Nanobody variants against the bacterial endoribonuclease YbeY

The surface we are looking at belongs to YbeY, a bacterial endoribonuclease. It is mostly helical, with a few loops, and it is rich in glutamates, among which lie leucines, histidines and other side chains. Our binder is a nanobody of 115 residues that covers this patch with its three binding loops, CDR1, CDR2 and CDR3. Every structure and outcome here is a computed prediction, and none has been measured.

Here is the target: MEVTVQDRQKRQRISPRDVRRMAERILGALGLQDRELSVLLVDDDEIRELNRRYLGRDRPTNVIAFPMEGPHPRPLGDVVISTETAEREAEEGGISLKEEVALLLAHGILHLLGYDHERGPEEARRMEEEEERLVKVALSP

And here is the starting nanobody: QLQLVESGGGLVQAGGSMRLSCAASRNIKLKTLGWHRQAPGKQRELVAKIVSGRPDYADSVKGRFTISRDNTKNTVYLQMNSLKVEDTAVYYCAAHYRWSPYFYWGQGTQVTVSS

In silico complex, binder last:
Amino acid sequence: MEVTVQDRQKRQRISPRDVRRMAERILGALGLQDRELSVLLVDDDEIRELNRRYLGRDRPTNVIAFPMEGPHPRPLGDVVISTETAEREAEEGGISLKEEVALLLAHGILHLLGYDHERGPEEARRMEEEEERLVKVALSP
Amino acid sequence: QLQLVESGGGLVQAGGSMRLSCAASRNIKLKTLGWHRQAPGKQRELVAKIVSGRPDYADSVKGRFTISRDNTKNTVYLQMNSLKVEDTAVYYCAAHYRWSPYFYWGQGTQVTVSS
């Protein structure tokens, strides 16, 4: 597996090495050892522009998942995380920034795999349970 | 899957106090938790919710009710003070996951406030 992390923000202290390790553990737990992933760590300004340009929403968001097009591509796609929004949500949720980023990674990766919490209560529960499991794996020593 | 079980309801005189508890079968750390109530002949209404550590209350209960959570015990509480006859209802514990529009509900506990 190959996970690329690009840290394009300067405000929050988060280790790109830790983010890569967490993403690798998530992919491993999903049986995706033969796949590739791109993770971008950005600020609110950059994720707002991506949200506006590609999703038609002119506002910041916590995470965006961009799936790779084409039949059975080796890369899963991109997971873009605003560390600025993640810090605010971590504070509100009473968890660390690292724990919040682990959750956003799990959420983004599951979306790249086609999970959708809006397709009914059973799929929402499955996605929730998988995210809880994957966060635990990502944060393991 | 998450199951919610309420306890602590019963009969209480107006002006009295009562504490409701809600035990969750799984970790609640990443959930929005709340209490709703349904009086006879009325629609279920939100009473209090807590998104992390920040509570929010219905106007009718502000200053009298306090919601709290204990993530280590997977429990949410509703402390009800200065109870009024109009607080009589079945009280339901509720939870939902951050991105999900779907709620988990308990079966409810009856609170009866007598004058």

Residues are numbered sequentially along each chain, not by an antibody scheme. In each round we compare a variant with the baseline, meaning the best design so far. Mutations are always in the binder.

Round 1. For tyrosine in place of Trp99, in CDR3, the model expects binding to fall. The tryptophan lies against the target's Leu103, Leu104, His107, His117 and Glu131, and its backbone hydrogen-bonds to His117. The variant cannot be placed reliably, so we can only suspect that a smaller ring with a polar hydroxyl suits this partly greasy site poorly. We keep the starting design.

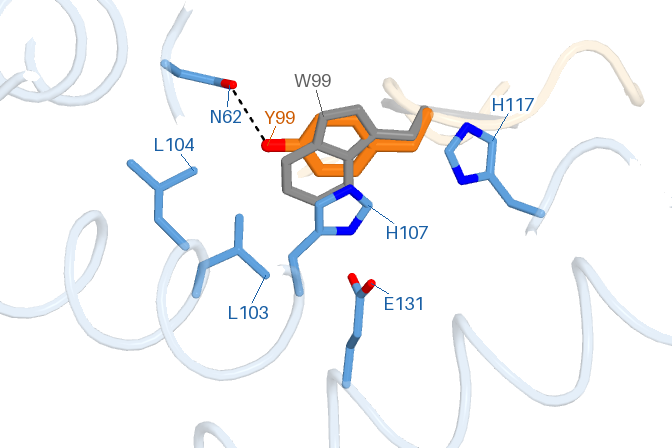
Tyrosine in place of Trp99, with the old side chain gray, the new one orange, and target residues, including Leu103, Leu104 and His107, blue. The close-ups each come from a single predicted structure, whose polar contacts are dashed; only those that persist from model to model count as bonds in the text.

Round 2. With methionine in place of Lys29, glutamine in place of Trp99 and tyrosine in place of Ser100, the variant is predicted to perform worse than the baseline. Besides the tryptophan ring, it gives up a CDR1 lysine that rests on target Ile95 and forms a salt bridge with target Glu99. The serine had only marginal contact. With no trustworthy structure, we cannot divide the blame.

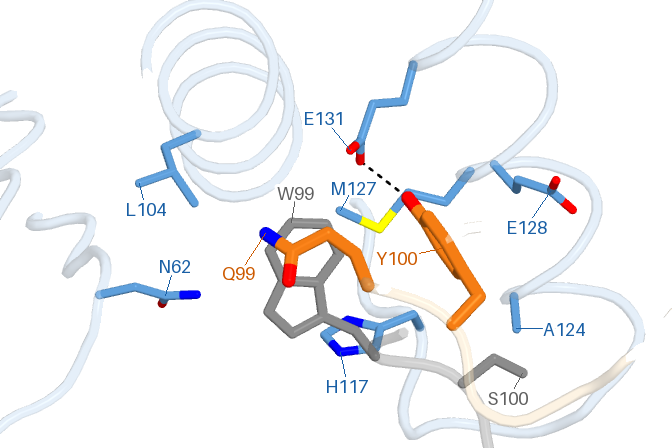
Glutamine in place of Trp99 and tyrosine in place of Ser100, with target Leu104, His117, Ala124 and Glu128.

Round 3. We build glycine in place of Ser52, in CDR2, and the model rates this the stronger binder. The serine sits against the target's Gly93, while the glycine only grazes Glu92, Gly93 and Gly94 there. Added contact is therefore no explanation, though losing the side chain may let the loop settle more comfortably. This becomes the baseline.

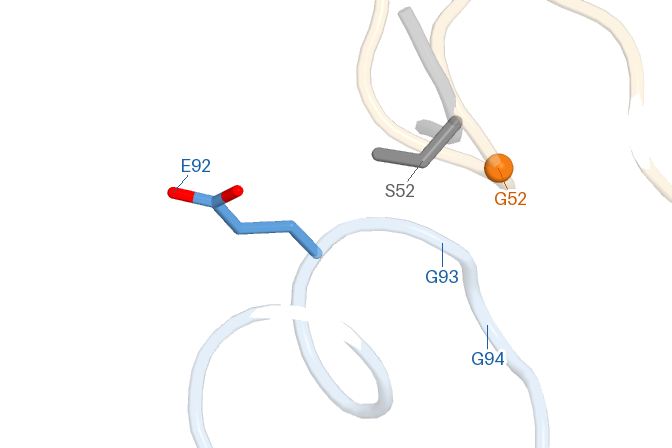
Glycine in place of Ser52, beside target Glu92, Gly93 and Gly94.

Round 4. If the binder takes on glutamine in place of Gly52 and alanine in place of Pro101, its predicted engagement is severely impaired. Both original residues touch lightly, the glycine around target Gly93 and the CDR3 proline at target His117. The variant has no dependable binding geometry. Glutamine might crowd the target, or alanine might loosen CDR3, and we keep neither.

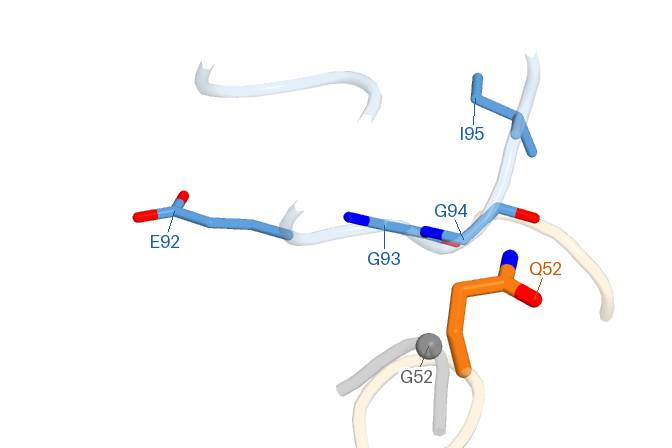
Glutamine in place of Gly52, with the variant laid onto the earlier design's pose, near target Glu92, Gly93, Gly94 and Ile95.

Round 5. Once we put lysine in place of Val51, methionine in place of Tyr97 and tryptophan in place of Ser100, the binder is expected to hold far more loosely. Yet the CDR2 lysine gains a salt bridge to target Glu92, and the new tryptophan meets target Glu118 and Ala124. On the other side, methionine lacks the tyrosine's packing and hydrogen bond with target Glu131, and binder Lys31 loses its bridge to target Glu132. Those losses may outweigh the gains, and the baseline stands.

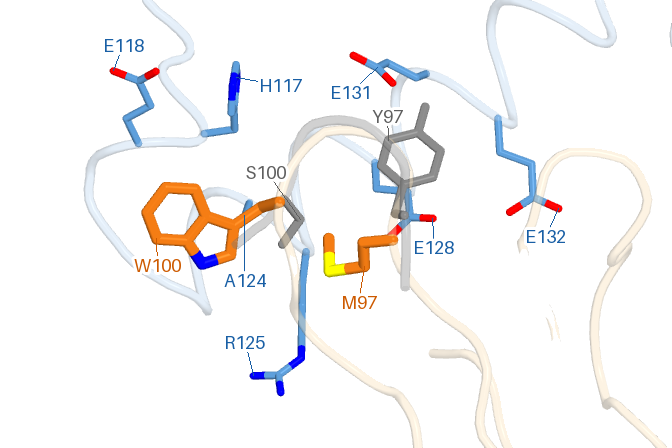
Methionine in place of Tyr97 and tryptophan in place of Ser100, with target Glu118, Ala124, Glu128 and Glu131.

Round 6. For phenylalanine in place of Leu30 and asparagine in place of Ser100, the model expects binding to rise. In CDR1, the larger ring keeps the leucine's contacts with target Ile95 and Leu103 and also reaches Val135, covering more hydrophobic surface. In CDR3, where serine only brushed target Ala124, asparagine rests on it and hydrogen-bonds to target Glu128. Either could explain the gain, which comes despite lost salt bridges at binder Arg26 and Lys31. We carry both forward.

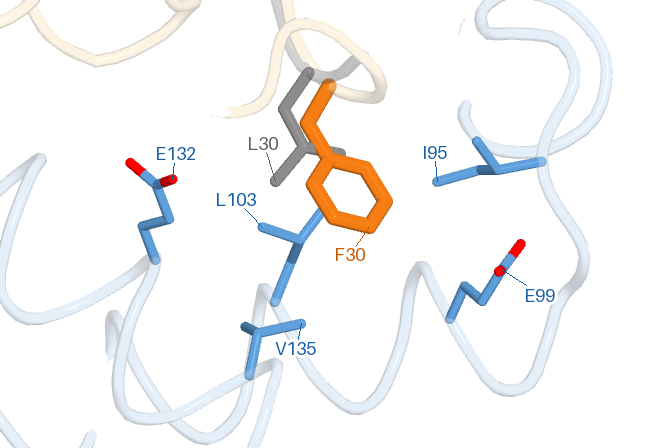
Phenylalanine in place of Leu30, with target Ile95, Leu103 and Val135.

Round 7. With aspartate in place of Asn27, proline in place of Phe103 and arginine in place of Tyr104, the variant is predicted to outperform the baseline. The contacts do not tell us why. The CDR1 aspartate keeps a backbone hydrogen bond to target Glu132 but brings like charges together. In CDR3, position 103 makes no lasting contact either way, and arginine trades the tyrosine's hold on target Glu128 for a glancing touch on target Arg125. All three join the baseline.

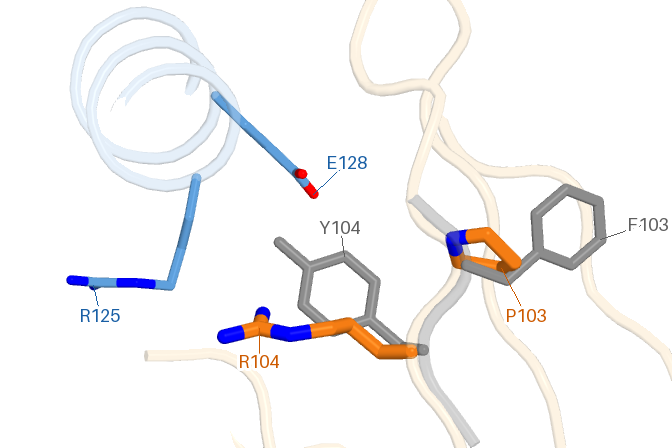
Arginine in place of Tyr104 and proline in place of Phe103, with target Arg125 and Glu128.

Round 8. We build lysine in place of Tyr97 and leucine in place of Pro101, both in CDR3, and this is computed to be much the weaker binder. The tyrosine lies across target Glu128 and Glu131, hydrogen-bonding to the latter. Lysine still touches Glu128 but meets Glu131 through a salt bridge. The leucine finds no stable partner, and binder Arg26 stops packing against target Glu129 and Glu132. Neither mutation stays.

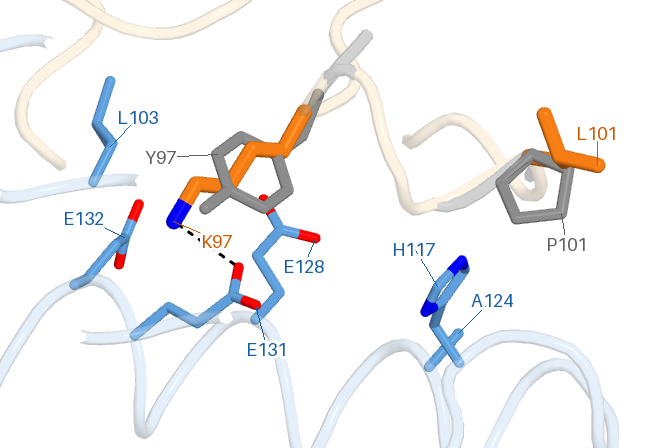
Lysine in place of Tyr97 and leucine in place of Pro101, with target His117, Glu128 and Glu131.

Round 9. If the binder takes on isoleucine in place of Arg54 and phenylalanine in place of Trp99, its engagement is expected to be preserved. The CDR2 arginine only skims target Glu92, so there is little for isoleucine to lose. Phenylalanine keeps target Leu104 and His107 from the tryptophan's wider footprint, which may be enough. With no clear gain, the baseline is unchanged.

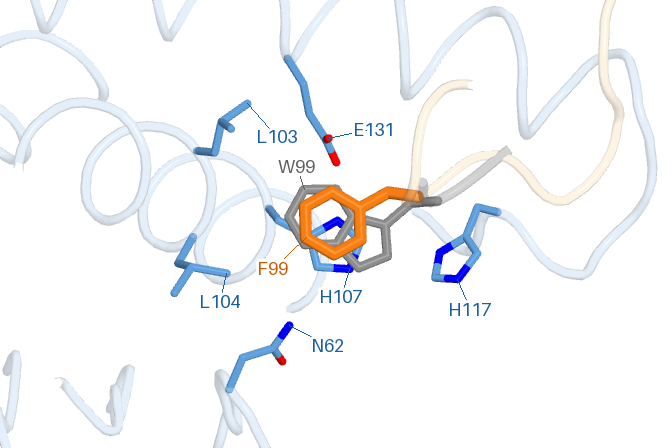
Phenylalanine in place of Trp99, with target Leu103, Leu104, His107 and His117.

Round 10. Once we put lysine in place of Gly52, the modelled binder holds more loosely. The lysine does add contact, leaning on target Glu92 and forming a hydrogen bond between the two backbones. Still, glycine now ranks above both serine and lysine in single comparisons, suggesting that small size or backbone freedom matters more here. Glycine stays.

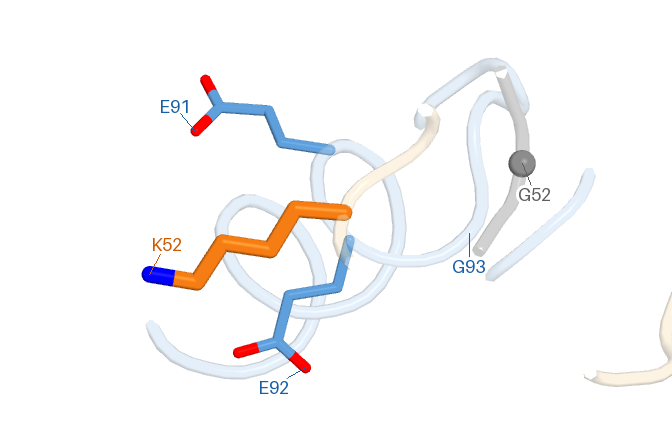
Lysine in place of Gly52, with the old binder laid onto the new pose, near target Glu91, Glu92 and Gly93.

Round 11. For lysine in place of Tyr97 alone, the model expects binding to fall sharply. As in round 8, a salt bridge replaces the packing and hydrogen bond at target Glu131, and binder Arg26 loses its packing. So this mutation needs no help from position 101 to do harm. Even among glutamates, a flexible positive side chain seems a poor substitute for a broad ring with a hydroxyl, and we keep the tyrosine.

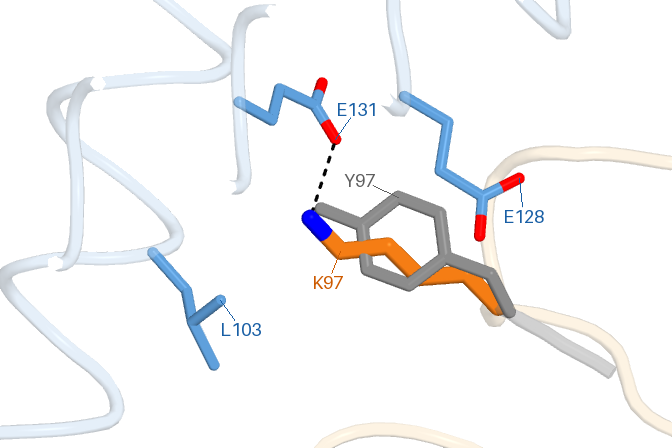
Lysine in place of Tyr97, with target Leu103, Glu128 and Glu131.

Round 12. With glycine in place of Tyr97, phenylalanine in place of Trp99 and aspartate in place of Tyr102, predicted performance drops below the baseline. Glycine offers only a backbone hydrogen bond to target Glu128. Aspartate pairs with target Arg125 but gives up the tyrosine's seat on target Gly120, Pro121 and Ala124. Since phenylalanine was tolerated in round 9, the missing tyrosines are the likelier cause. We set the variant aside.

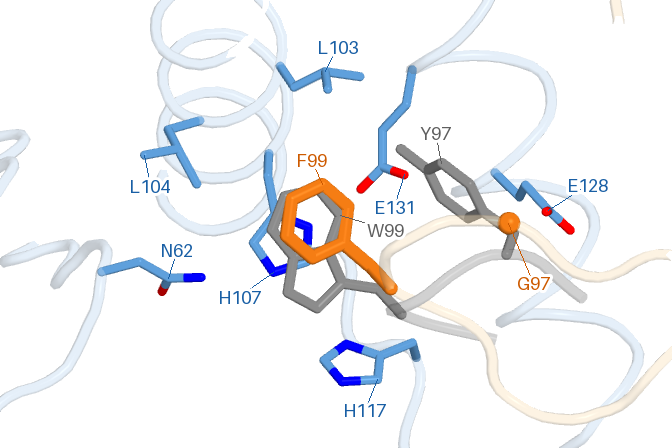
Phenylalanine in place of Trp99 and glycine in place of Tyr97, with target Leu104, His107, Glu128 and Glu131.

Round 13. We build isoleucine in place of Phe30, lysine in place of Tyr102 and tryptophan in place of Arg104, and get a far weaker predicted binder. Isoleucine hardly reaches the hydrophobic patch that phenylalanine covered, and lysine exchanges the tyrosine's packing for a backbone hydrogen bond to target Arg125. Tryptophan lies on that arginine and hydrogen-bonds to target Glu128, apparently too little to compensate. Nothing carries forward.

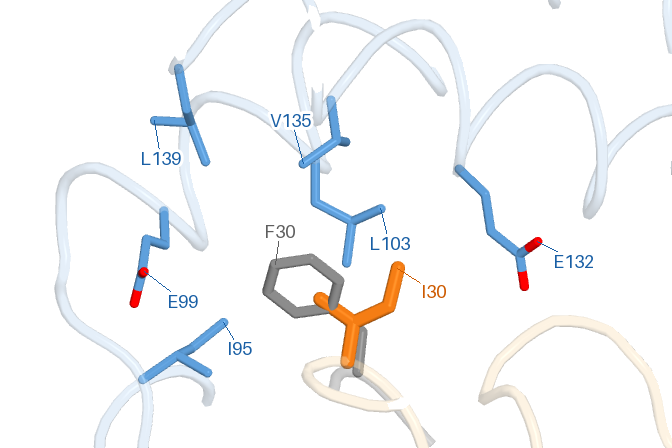
Isoleucine in place of Phe30, with target Ile95, Leu103, Glu132 and Val135.

Round 14. If the binder takes on just phenylalanine in place of Trp99, its predicted engagement is about the same. On the target, packing with Leu103, His117 and Glu131 drops away, while Leu104 and His107 remain covered. A nonpolar ring against that pair seems sufficient. Tyrosine's poorer showing may reflect its hydroxyl, although it was tried on an earlier baseline. We retain tryptophan.

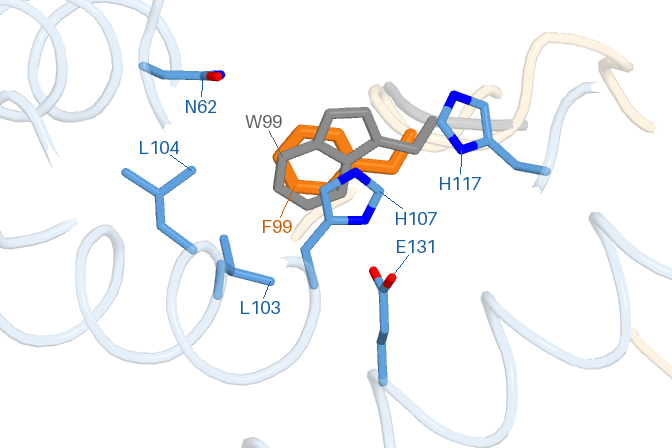
Phenylalanine in place of Trp99, with target Leu104, His107, His117 and Glu131.

Round 15. Once we put leucine in place of Phe30, alanine in place of Lys31 and serine in place of Gly52, binding is computed to be much looser. Leucine falls short of target Val135, and alanine cannot keep the CDR1 salt bridge to target Glu128. Serine hydrogen-bonds to the backbone of target Gly93, but binder Tyr97 loses its hold on target Glu131. Several losses may add up, and the baseline remains.

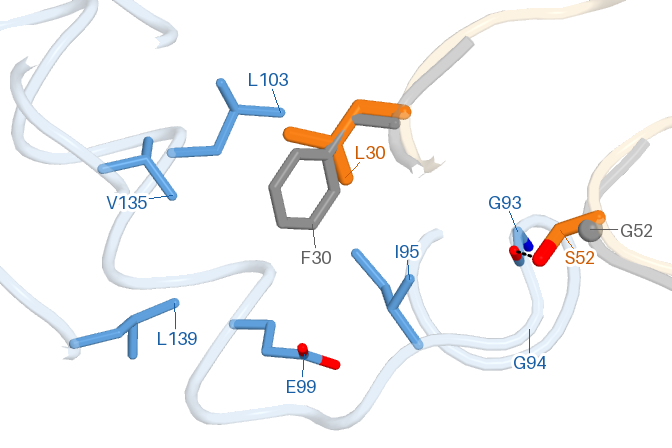
Leucine in place of Phe30 and serine in place of Gly52, with target Gly93, Ile95, Leu103 and Val135.

Round 16. For serine in place of Trp99, phenylalanine in place of Tyr102 and tyrosine in place of Arg104, the model expects binding to fall steeply. Phenylalanine preserves the packing on target Gly120, Pro121 and Ala124, and tyrosine restores a hydrogen bond to target Glu128. Serine, however, keeps none of the tryptophan's contacts. That vacated site is our leading suspect, though the mutation is not isolated, and we keep none of the three.

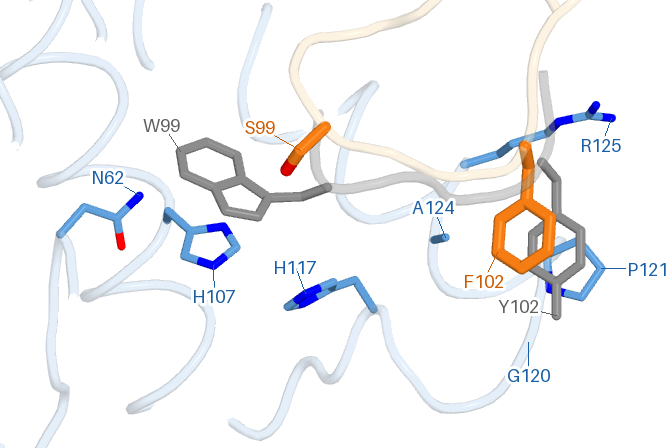
Phenylalanine in place of Tyr102 and serine in place of Trp99, with target His107, His117, Pro121 and Ala124.

The best design overall is thus the one from round 7, which differs from the start by Asp27, Phe30, Gly52, Asn100, Pro103 and Arg104. It ranks far above the start in predicted binding, and its interface is modelled with confidence.

Here is its sequence: QLQLVESGGGLVQAGGSMRLSCAASRDIKFKTLGWHRQAPGKQRELVAKIVGGRPDYADSVKGRFTISRDNTKNTVYLQMNSLKVEDTAVYYCAAHYRWNPYPRWGQGTQVTVSS

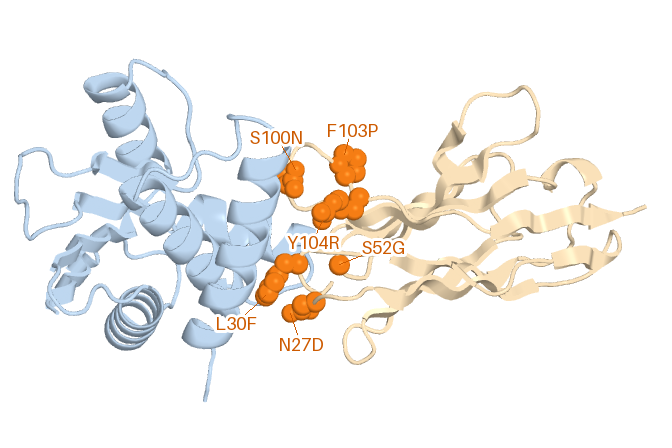
The whole final complex, with the target pale blue, the binder pale orange, and the side chains that differ from the start as orange spheres.

So what does this target want? The predictions favor aromatic packing supported by charge pairs. In CDR3, they favor tyrosine at 97 against target Glu128 and Glu131, tryptophan or phenylalanine at 99 against target Leu104 and His107, and probably a ring at 102 over target Pro121. Binder Phe30, on the hydrophobic patch, and Asn100, with its hydrogen bond, are favored as a pair, and glycine is preferred at 52. Around these, binder Arg26, Lys29, Lys31 and Arg98 pair with target glutamates, though none is tested alone. Binder Asp27, Pro103 and Arg104 help as a group, for reasons the contacts leave open.

The predictions disfavor lysine at 97, the polar replacements tried at 99, and the side chains tried at 52. Above all, they caution against trading a well-seated ring for a salt bridge, however acidic the surface looks.